Side chains at the interface of a minibinder and a MobA-like protein

A lone tryptophan, on a helix among acidic side chains, marks a surface of the MobA-like NTP transferase domain-containing protein from Shewanella. That protein is our target, and its partner is a 74-residue minibinder. Every structure and every shift in binding described here comes from calculation, with no measurement to confirm it.

Target sequence: MTPPLIVLMAAGQSRRFNGVKLAQAIDDIGTPLLLDSYRKLKGFSDELGAELVVILGAHADLLASVLPDDAKLIYNSQWQQGMSSSVKAAVDHAQEVGAESLMISLADQVALQPEHFHSLIKARCQPNTRVCGFYLGSLSVPAIFHRDDYPQLLKLSGDRGAKPVLNDLYKSGNIIVIEMESASFDIDTRDELKDWLAACPSNKALTQQDS

Starting binder: GPMTPEEKDKKFKLLIFMAKKLMRHLEDASAELQDVLDNSGDPKEVLRAIDEYLAYLKEFLKQMGNVKEEMEKL

Structure prediction before any mutation:
């Protein structure tokens, strides 16, 4: 089964954070948050033989500088139009490279680990299987879409990202949901980052938790 | 075996983070309902938003209850 194109979304402005959230240290040795999320996905993508790209937008020059020189980057010049424009950029690249499936993940979900991404892949029973996370009664990324979903993803607008497409797939019975409490731990404010660092100064602390 | 003081302290801080994150998610869910209440002229849209909010509250109570139970074990 062909692995998905894997896209790490990092284009947002971080409005509640008052600063460049993804450039902040997420551990006691100063690892940038974006770099931490990138490394987790890079290890996963290498195991699959999958392509990984990072979608940048707001703060693109700074954020590019915290990633490895060989990271594949896409600049979304329409990032001010909201998350839907970054999803469109991901789909445009998927079409360009002929990807039959597309995985979207957010950089600020700091509790996600490779086993969460593997759970999405393990749930794929057919090449066209769609899979997403589920927490707090809501469908969420990380999610795997099929190329048949690209037309609807391209029609998205605003800041909801891919959620309307996830909801439609769920209503039609065409998506597998994975309970994924760890996806709910997104960093949105400086206070949340401070609390996260106090609770989990090493990113390895959560890879050994049952929840 | 029983948790070490260091393990208890990390668990305590993680439970605090989880509770605060649940509160943030509640604020967001409430804001989403508020936007629909302020801007929709369609009773069906309003009803769907209320149902979604009620489903969220049930999950919120469950998750915060789990935080409370784990806190009681410390």
């Amino acid at each position: 089964m062909t692995p998905p194109l894997i896209v790490l979304m990092a284009a947002g402005q971080s409005r509640r954070f008052n600063g460049v959230k993804l450039a902040q240290a997420i551990d006691d040795i100063g690892t940038p948050l974006l770099l931490d999320s990138y490394r987790k996905l890079k290890g996963f993508s290498d195991e699959l033989g999958a392509e990984l790209v990072v979608i940048l937008g707001a703060h693109a020059d700074l954020l590019a500088s915290v990633l490895p020189d060989d990271a594949k980057l896409i600049y979304n010049s329409q990032w001010q139009q909201g998350m839907s424009s970054s999803v469109k950029a991901a789909v445009d690249h998927a079409q360009e490279v002929g990807a039959e499936s597309l995985m979207i993940s957010l950089a600020d979900q700091v509790a996600l680990q490779p086993e969460h991404f593997h759970s999405l892949i393990k749930a794929r029973c057919q090449p066209n299987t769609r899979v997403c996370g589920f927490y707090l009664g809501s469908l969420s990324v990380p999610a795997i879409f099929h190329r048949d979903d690209y037309p609807q993803l391209l029609k998205l607008s605003g800041d909801r990202g891919a959620k309307p497409v996830l909801n439609d797939l769920y209503k039609s019975g065409n998506i597998i949901v994975i309970e994924m409490e760890s996806a709910s731990f997104d960093i949105d404010t400086r206070d949340e980052l401070k609390d996260w660092l106090a609770a989990c100064p090493s990113n390895k602390a959560l890879t050994q938790q049952d929840s | 075996g029983p948790m070490t003081p260091e393990e208890k302290d990390k668990k305590f801080k993680l439970l605090i983070f989880m509770a605060k994150k649940l509160m943030r998610h509640l604020e967001d869910a409430s804001a989403e309902l508020q936007d629909v209440l302020d801007n929709s002229g369609d009773p069906k849209e309003v009803l769907r938003a209320i149902d979604e909010y009620l489903a969220y509250l049930k999950e919120f109570l469950k998750q915060m209850g789990n935080v409370k139970e784990e806190m009681e074990k410390l």

The binder's first helix runs past that tryptophan, Trp196, and the target loop containing Phe185 and Asp186. Its second helix meets another target loop at Leu136. Each variant makes one replacement in the incumbent, the best design so far, and is judged against it.

What happens with Lys20→His, in the binder's first helix?

Result: The replacement is predicted to be severely damaging. Lys20 lies against the target's Asp195 and forms a salt bridge with it, which the shorter, mostly neutral histidine would struggle to reproduce. The variant cannot be placed reliably on the target, however, so the cause is uncertain.

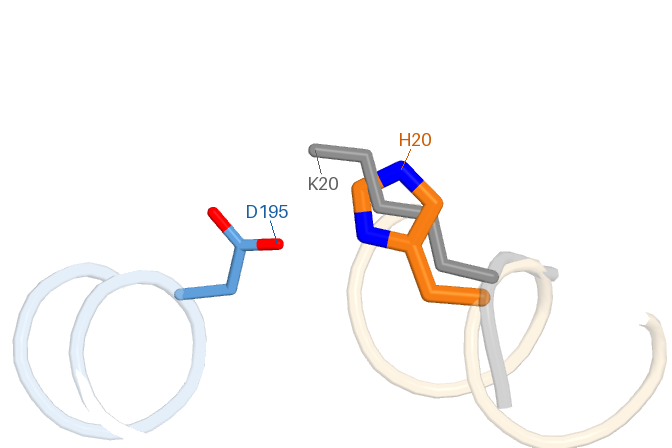
Lys20→His laid onto the earlier design's pose near Asp195, with the old side chain gray, the new one orange and target residues blue. Dashes in these pictures mark polar contacts in a single prediction; the text follows the consensus of the predictions, so the two can differ.

How does Glu59→Leu fare in the second helix?

Result: The calculation disfavors it, and the starting design stays. Glu59 rests against the target's Leu136, seemingly a good neighbor for another leucine. Yet the variant yields no dependable binding geometry, leaving no contacts to explain the loss.

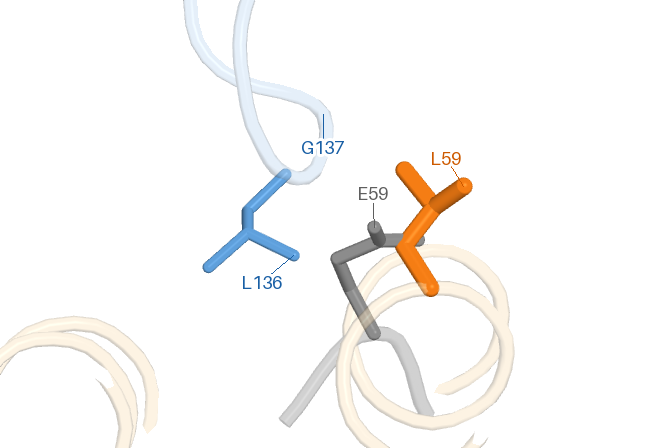
Glu59→Leu beside the target's Leu136 and Gly137.

What does removing a hydroxyl do in Tyr56→Phe, on the same helix?

Result: This is predicted to be advantageous, and Phe56 is carried forward. Both rings lie against the target's Leu136. With the partner unchanged, a plausible inference is that the less polar ring better suits this hydrocarbon side chain.

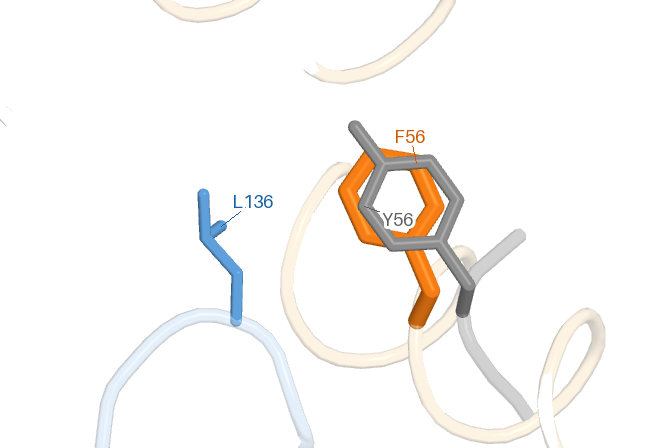
Tyr56→Phe beside the target's Leu136.

And Lys21→Ile, which trades a charge for a branched hydrocarbon in the first helix?

Result: The calculation favors it, so Ile21 joins Phe56 in the incumbent. The lysine touches the target's Phe185, forms salt bridges with Asp186, Asp188 and Glu192, and hydrogen-bonds to the Asp186 backbone. Isoleucine keeps only the packing against Phe185 and Glu192.

Meanwhile, the binder's Arg24 takes over both the backbone bond and the salt bridge to Asp186, and settles against Asp188. The gain may come from this division of labor, with isoleucine covering the aromatic ring and arginine serving the acids.

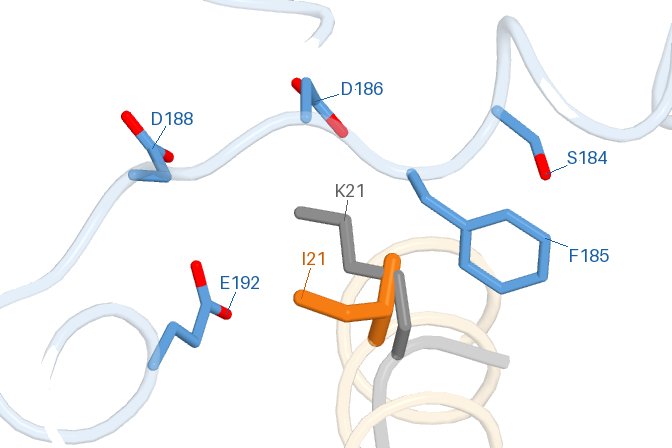
Lys21→Ile among the target's Phe185, Asp186, Asp188 and Glu192.

What follows from shortening the next residue, Leu22→Val?

Result: Predicted binding is about the same, and Leu22 stays. Leucine grazes the target's Leu136, whereas valine grazes Phe185. Exchanging one marginal contact for another seems to matter little.

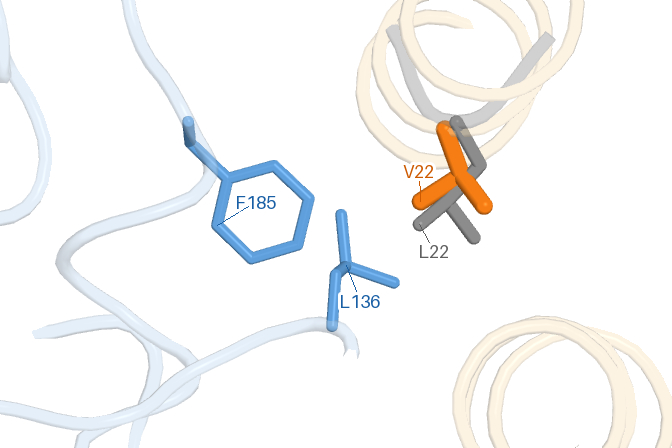
Leu22→Val with the target's Leu136 and Phe185.

What if a second-helix side chain is removed altogether, as in Glu59→Gly?

Result: The replacement is favored by the calculation, and Gly59 enters the incumbent. Glutamate leans on the target's Phe134 and Leu136. Glycine only brushes Leu136 and Gly137, but the binder's Ala55 now meets Gly137.

Glycine usually costs a helix some stability, so something presumably compensates. Perhaps the cleared space lets the helix fit this loop more closely, which would also agree with the poor showing of bulky leucine here.

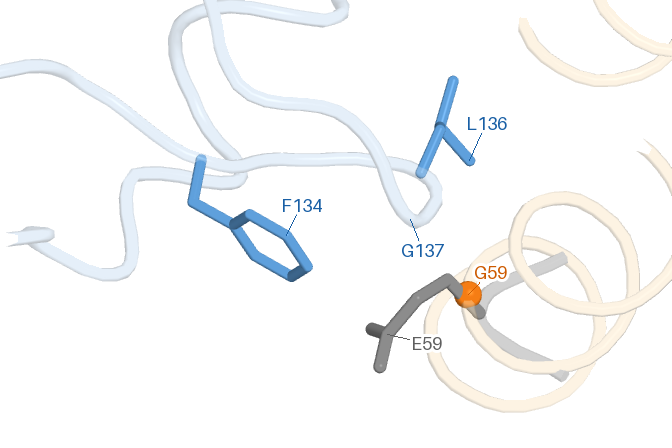
Glu59→Gly facing the target's Phe134, Leu136 and Gly137.

How does the design respond to Gln63→Ala, a turn farther along?

Result: It is predicted to be tolerated, with no gain to displace the incumbent. Glutamine touches the target's Leu136 and Glu181 and hydrogen-bonds to Ser184. Alanine retains only the Glu181 contact, and the binder's Lys62 loses its salt bridge to that residue. These interactions apparently add little on balance.

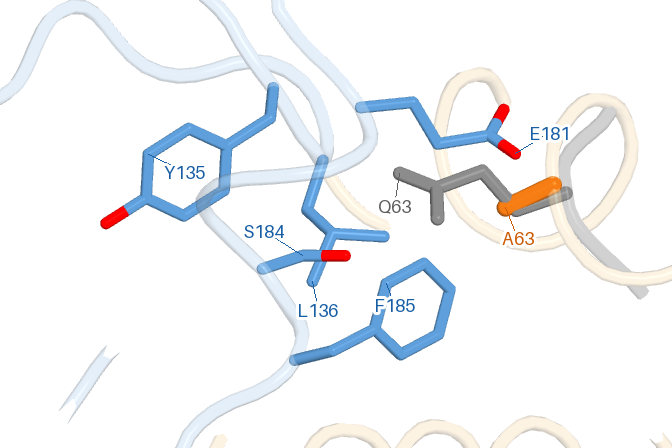
Gln63→Ala near the target's Leu136, Glu181 and Ser184.

Back in the first helix, what comes of Ile21→Glu?

Result: This variant is disfavored by the calculation, so Ile21 remains. Glutamate still contacts the target's Phe185 and Glu192 and adds a hydrogen bond to the Asp186 backbone, but it brings negative charge close to Asp186 and Glu192.

Elsewhere in the binder, Phe17 gains contact with Phe185, Leu22 leaves Leu136, and His25 loses its hydrogen bond to Asp186. Repulsion among the acids probably outweighs the additions.

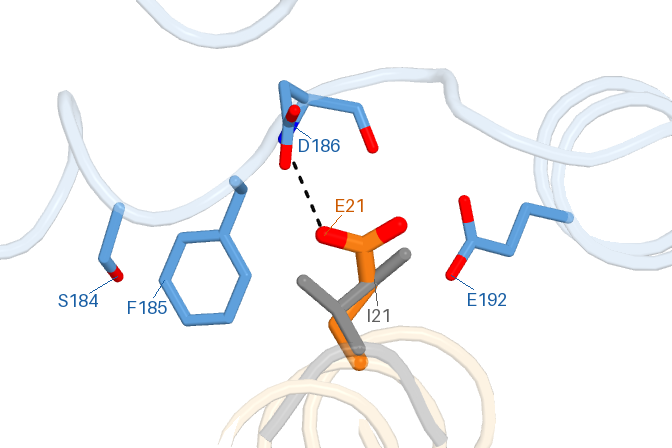
Ile21→Glu among the target's Phe185, Asp186 and Glu192.

What about Gln63→Thr, a shorter polar residue in the second helix?

Result: The calculation finds little difference, and Gln63 is kept. Threonine touches and hydrogen-bonds to the target's Glu181, giving up glutamine's contacts with Leu136 and Ser184. Neither hydrogen-bond partner appears to offer an advantage.

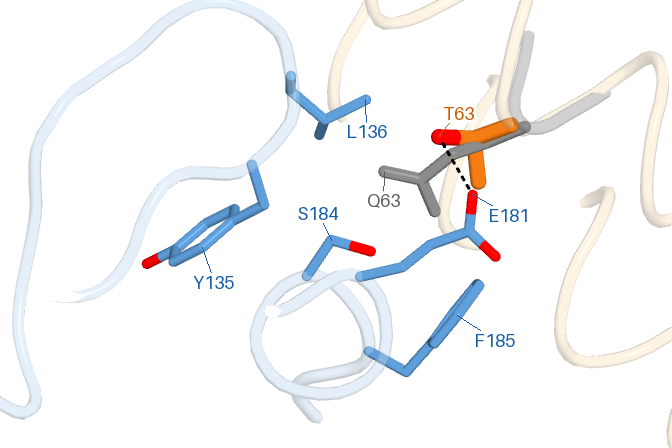
Gln63→Thr with the target's Leu136, Glu181 and Ser184.

What is the effect of Lys10→Arg, early in the first helix?

Result: The exchange is predicted to be neutral and is not retained. Lysine only just reaches the target's Ala199, while arginine rests on Pro201. The charge is preserved, and the new contact may be too peripheral to count.

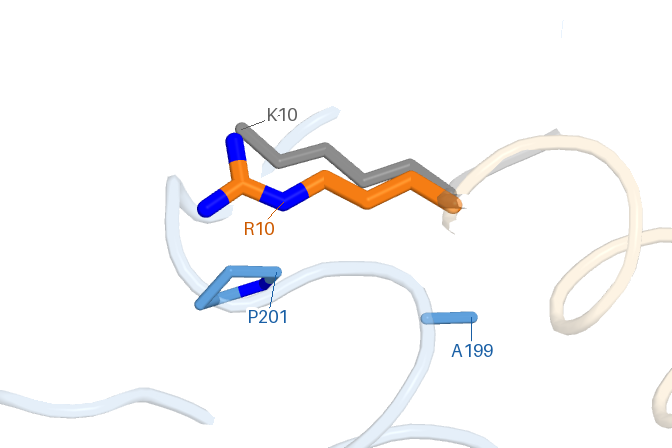
Lys10→Arg near the target's Ala199 and Pro201.

Where does adding a hydroxyl lead in Phe17→Tyr, on the same helix?

Result: Tyrosine is predicted to be tolerated, and the incumbent stands. Phenylalanine nestles among the target's Ile187, Glu192, Asp195 and Trp196. Tyrosine keeps Asp195 and Trp196, exchanges the others for Phe185, and hydrogen-bonds to the Asp186 backbone. The binder's Arg24 and His25 lose their own hydrogen bonds to Asp186, so gains and losses may cancel.

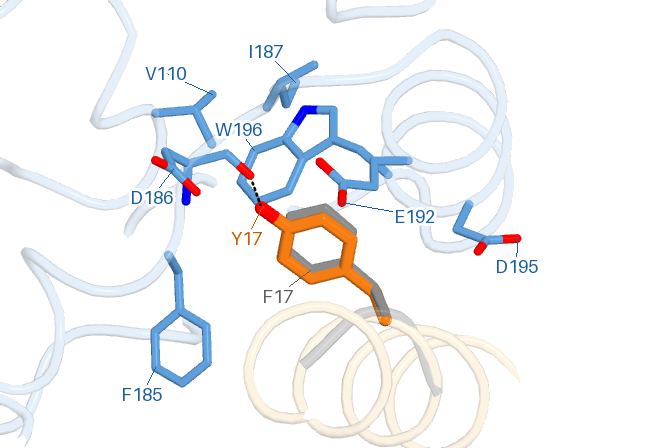
Phe17→Tyr among the target's Phe185, Asp186, Ile187, Asp195 and Trp196.

And Phe17→Lys, which puts a flexible, charged chain there?

Result: The calculation strongly disfavors it, and Phe17 stays. Lysine still lies against the target's Asp195 and Trp196 and bonds to the Asp195 backbone, but the Ile187 and Glu192 contacts vanish. The binder's Lys13 also loses Ala199, and its Ala55 loses Gly137. Since tyrosine serves about as well as phenylalanine, this spot seems to need a broad ring despite the nearby acids.

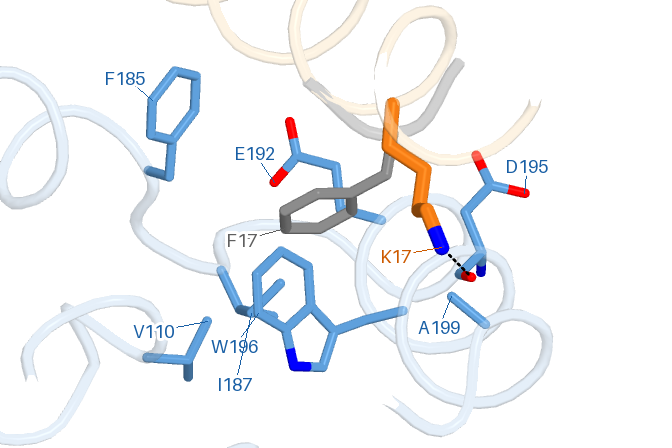
Phe17→Lys among the target's Ile187, Glu192, Asp195 and Trp196.

How does Arg24→Gln, also in the first helix, compare with the incumbent?

Result: It is predicted to be damaging and is set aside. Arginine forms salt bridges with the target's Asp186, Asp188 and Glu192 and bonds to the Asp186 backbone, though it sits near the target's positive Arg16. Glutamine merely skims Arg16 and Glu192. Relief from that repulsion apparently cannot repay the lost attraction to the acids.

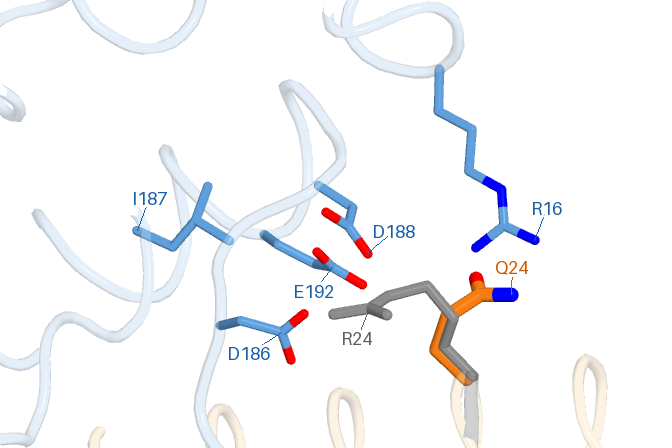
Arg24→Gln with the target's Arg16, Asp186, Asp188 and Glu192.

What does a hydrophobic residue do in the second helix, with Gln63→Ile?

Result: Computed binding is essentially unchanged, leaving Gln63 in place. Isoleucine keeps the target's Leu136 and Glu181 as neighbors and adds Phe185, but the Ser184 hydrogen bond goes, as does contact between the binder's Leu22 and Leu136. Alanine, threonine and isoleucine together suggest a permissive position.

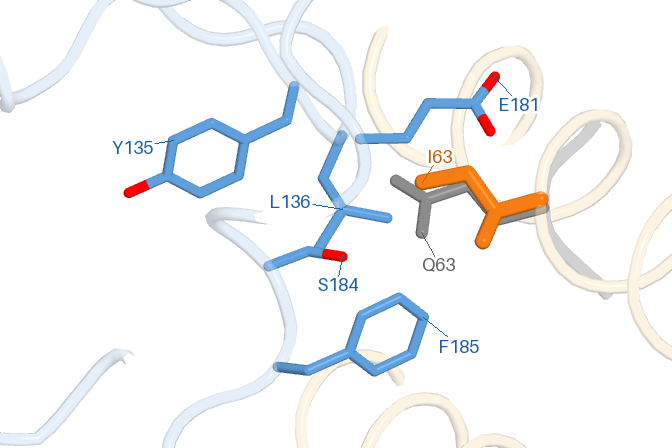
Gln63→Ile near the target's Leu136, Glu181, Ser184 and Phe185.

What does Lys20→His do in a binder that now carries Ile21, Phe56 and Gly59?

Result: Here it is predicted to be tolerated, though it is not adopted. A hydrogen bond to the target's Asp195 replaces the salt bridge. The same replacement is heavily disfavored in the starting design, so the intervening changes may together have made the interface less dependent on this lysine.

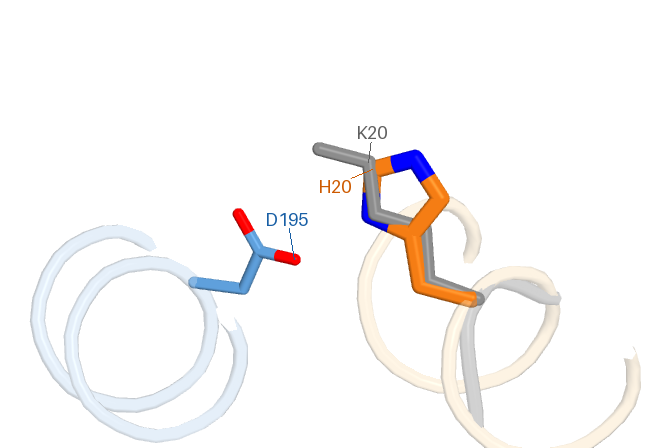
Lys20→His beside the target's Asp195.

How does the second helix take Glu52→Pro?

Result: The calculation is indifferent, and Glu52 is retained. Neither residue makes lasting contact with the target. Proline can disrupt a helix, and the contacts do not tell us why no penalty appears.

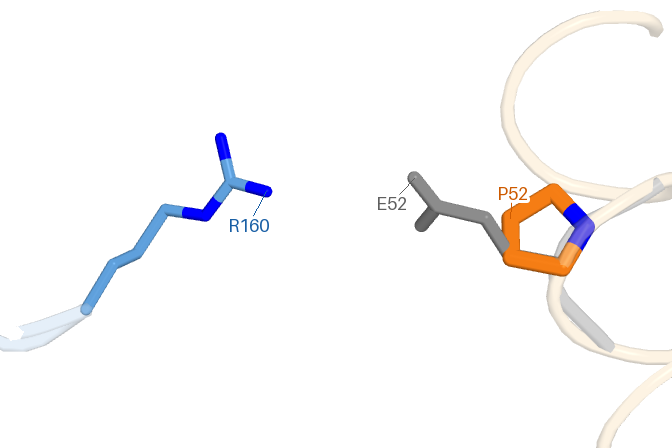
Glu52→Pro shown with the target's Arg160.

What changes with Ala55→Ser, a turn along that helix?

Result: Serine is predicted to be tolerated without improving on the incumbent. Alanine sits against the target's Gly137, and serine hydrogen-bonds to that residue's backbone. The bond may only repay the cost of taking a hydroxyl out of water.

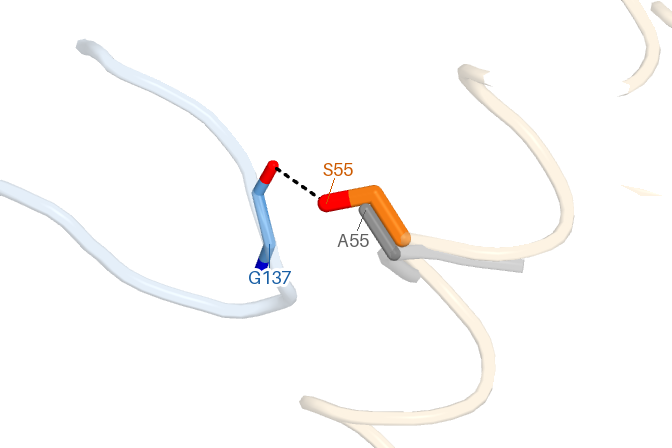
Ala55→Ser beside the target's Gly137.

The best design overall carries Lys21→Ile, Tyr56→Phe and Glu59→Gly, and the calculation favors it over the start by a large margin.

Its sequence is: GPMTPEEKDKKFKLLIFMAKILMRHLEDASAELQDVLDNSGDPKEVLRAIDEYLAFLKGFLKQMGNVKEEMEKL

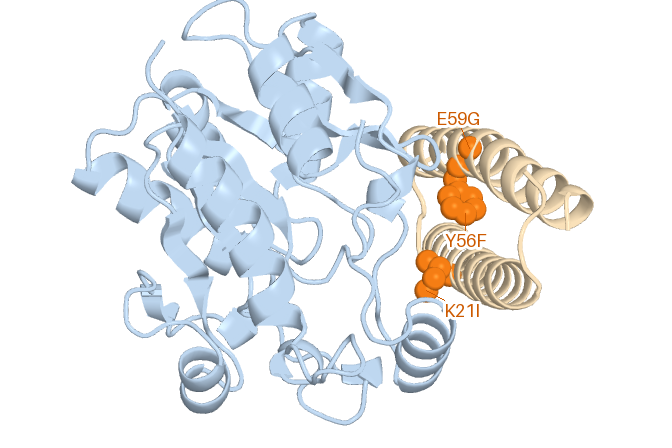
The whole final complex, with the target pale blue, the binder pale orange and the side chains that differ from the start as orange spheres.

What, then, does this target want from a binder? On the first helix, the predictions favor an aromatic ring at position 17 against the target's Trp196, a hydrophobic isoleucine at 21 against Phe185, and arginine at 24 to engage Asp186, Asp188 and Glu192. On the second helix, they favor phenylalanine at 56 against the target's Leu136 and glycine at 59, which seems to leave room for the loop around Gly137. Binder positions 10, 22, 52, 55 and 63 accept the replacements tried with little predicted effect.

The predictions argue against lysine in place of the ring at 17, an acid at 21, a shorter neutral residue at 24 and a bulky leucine at 59. They also make lysine the safer choice at 20, opposite the target's Asp195, because histidine's computed effect there depends on the rest of the binder.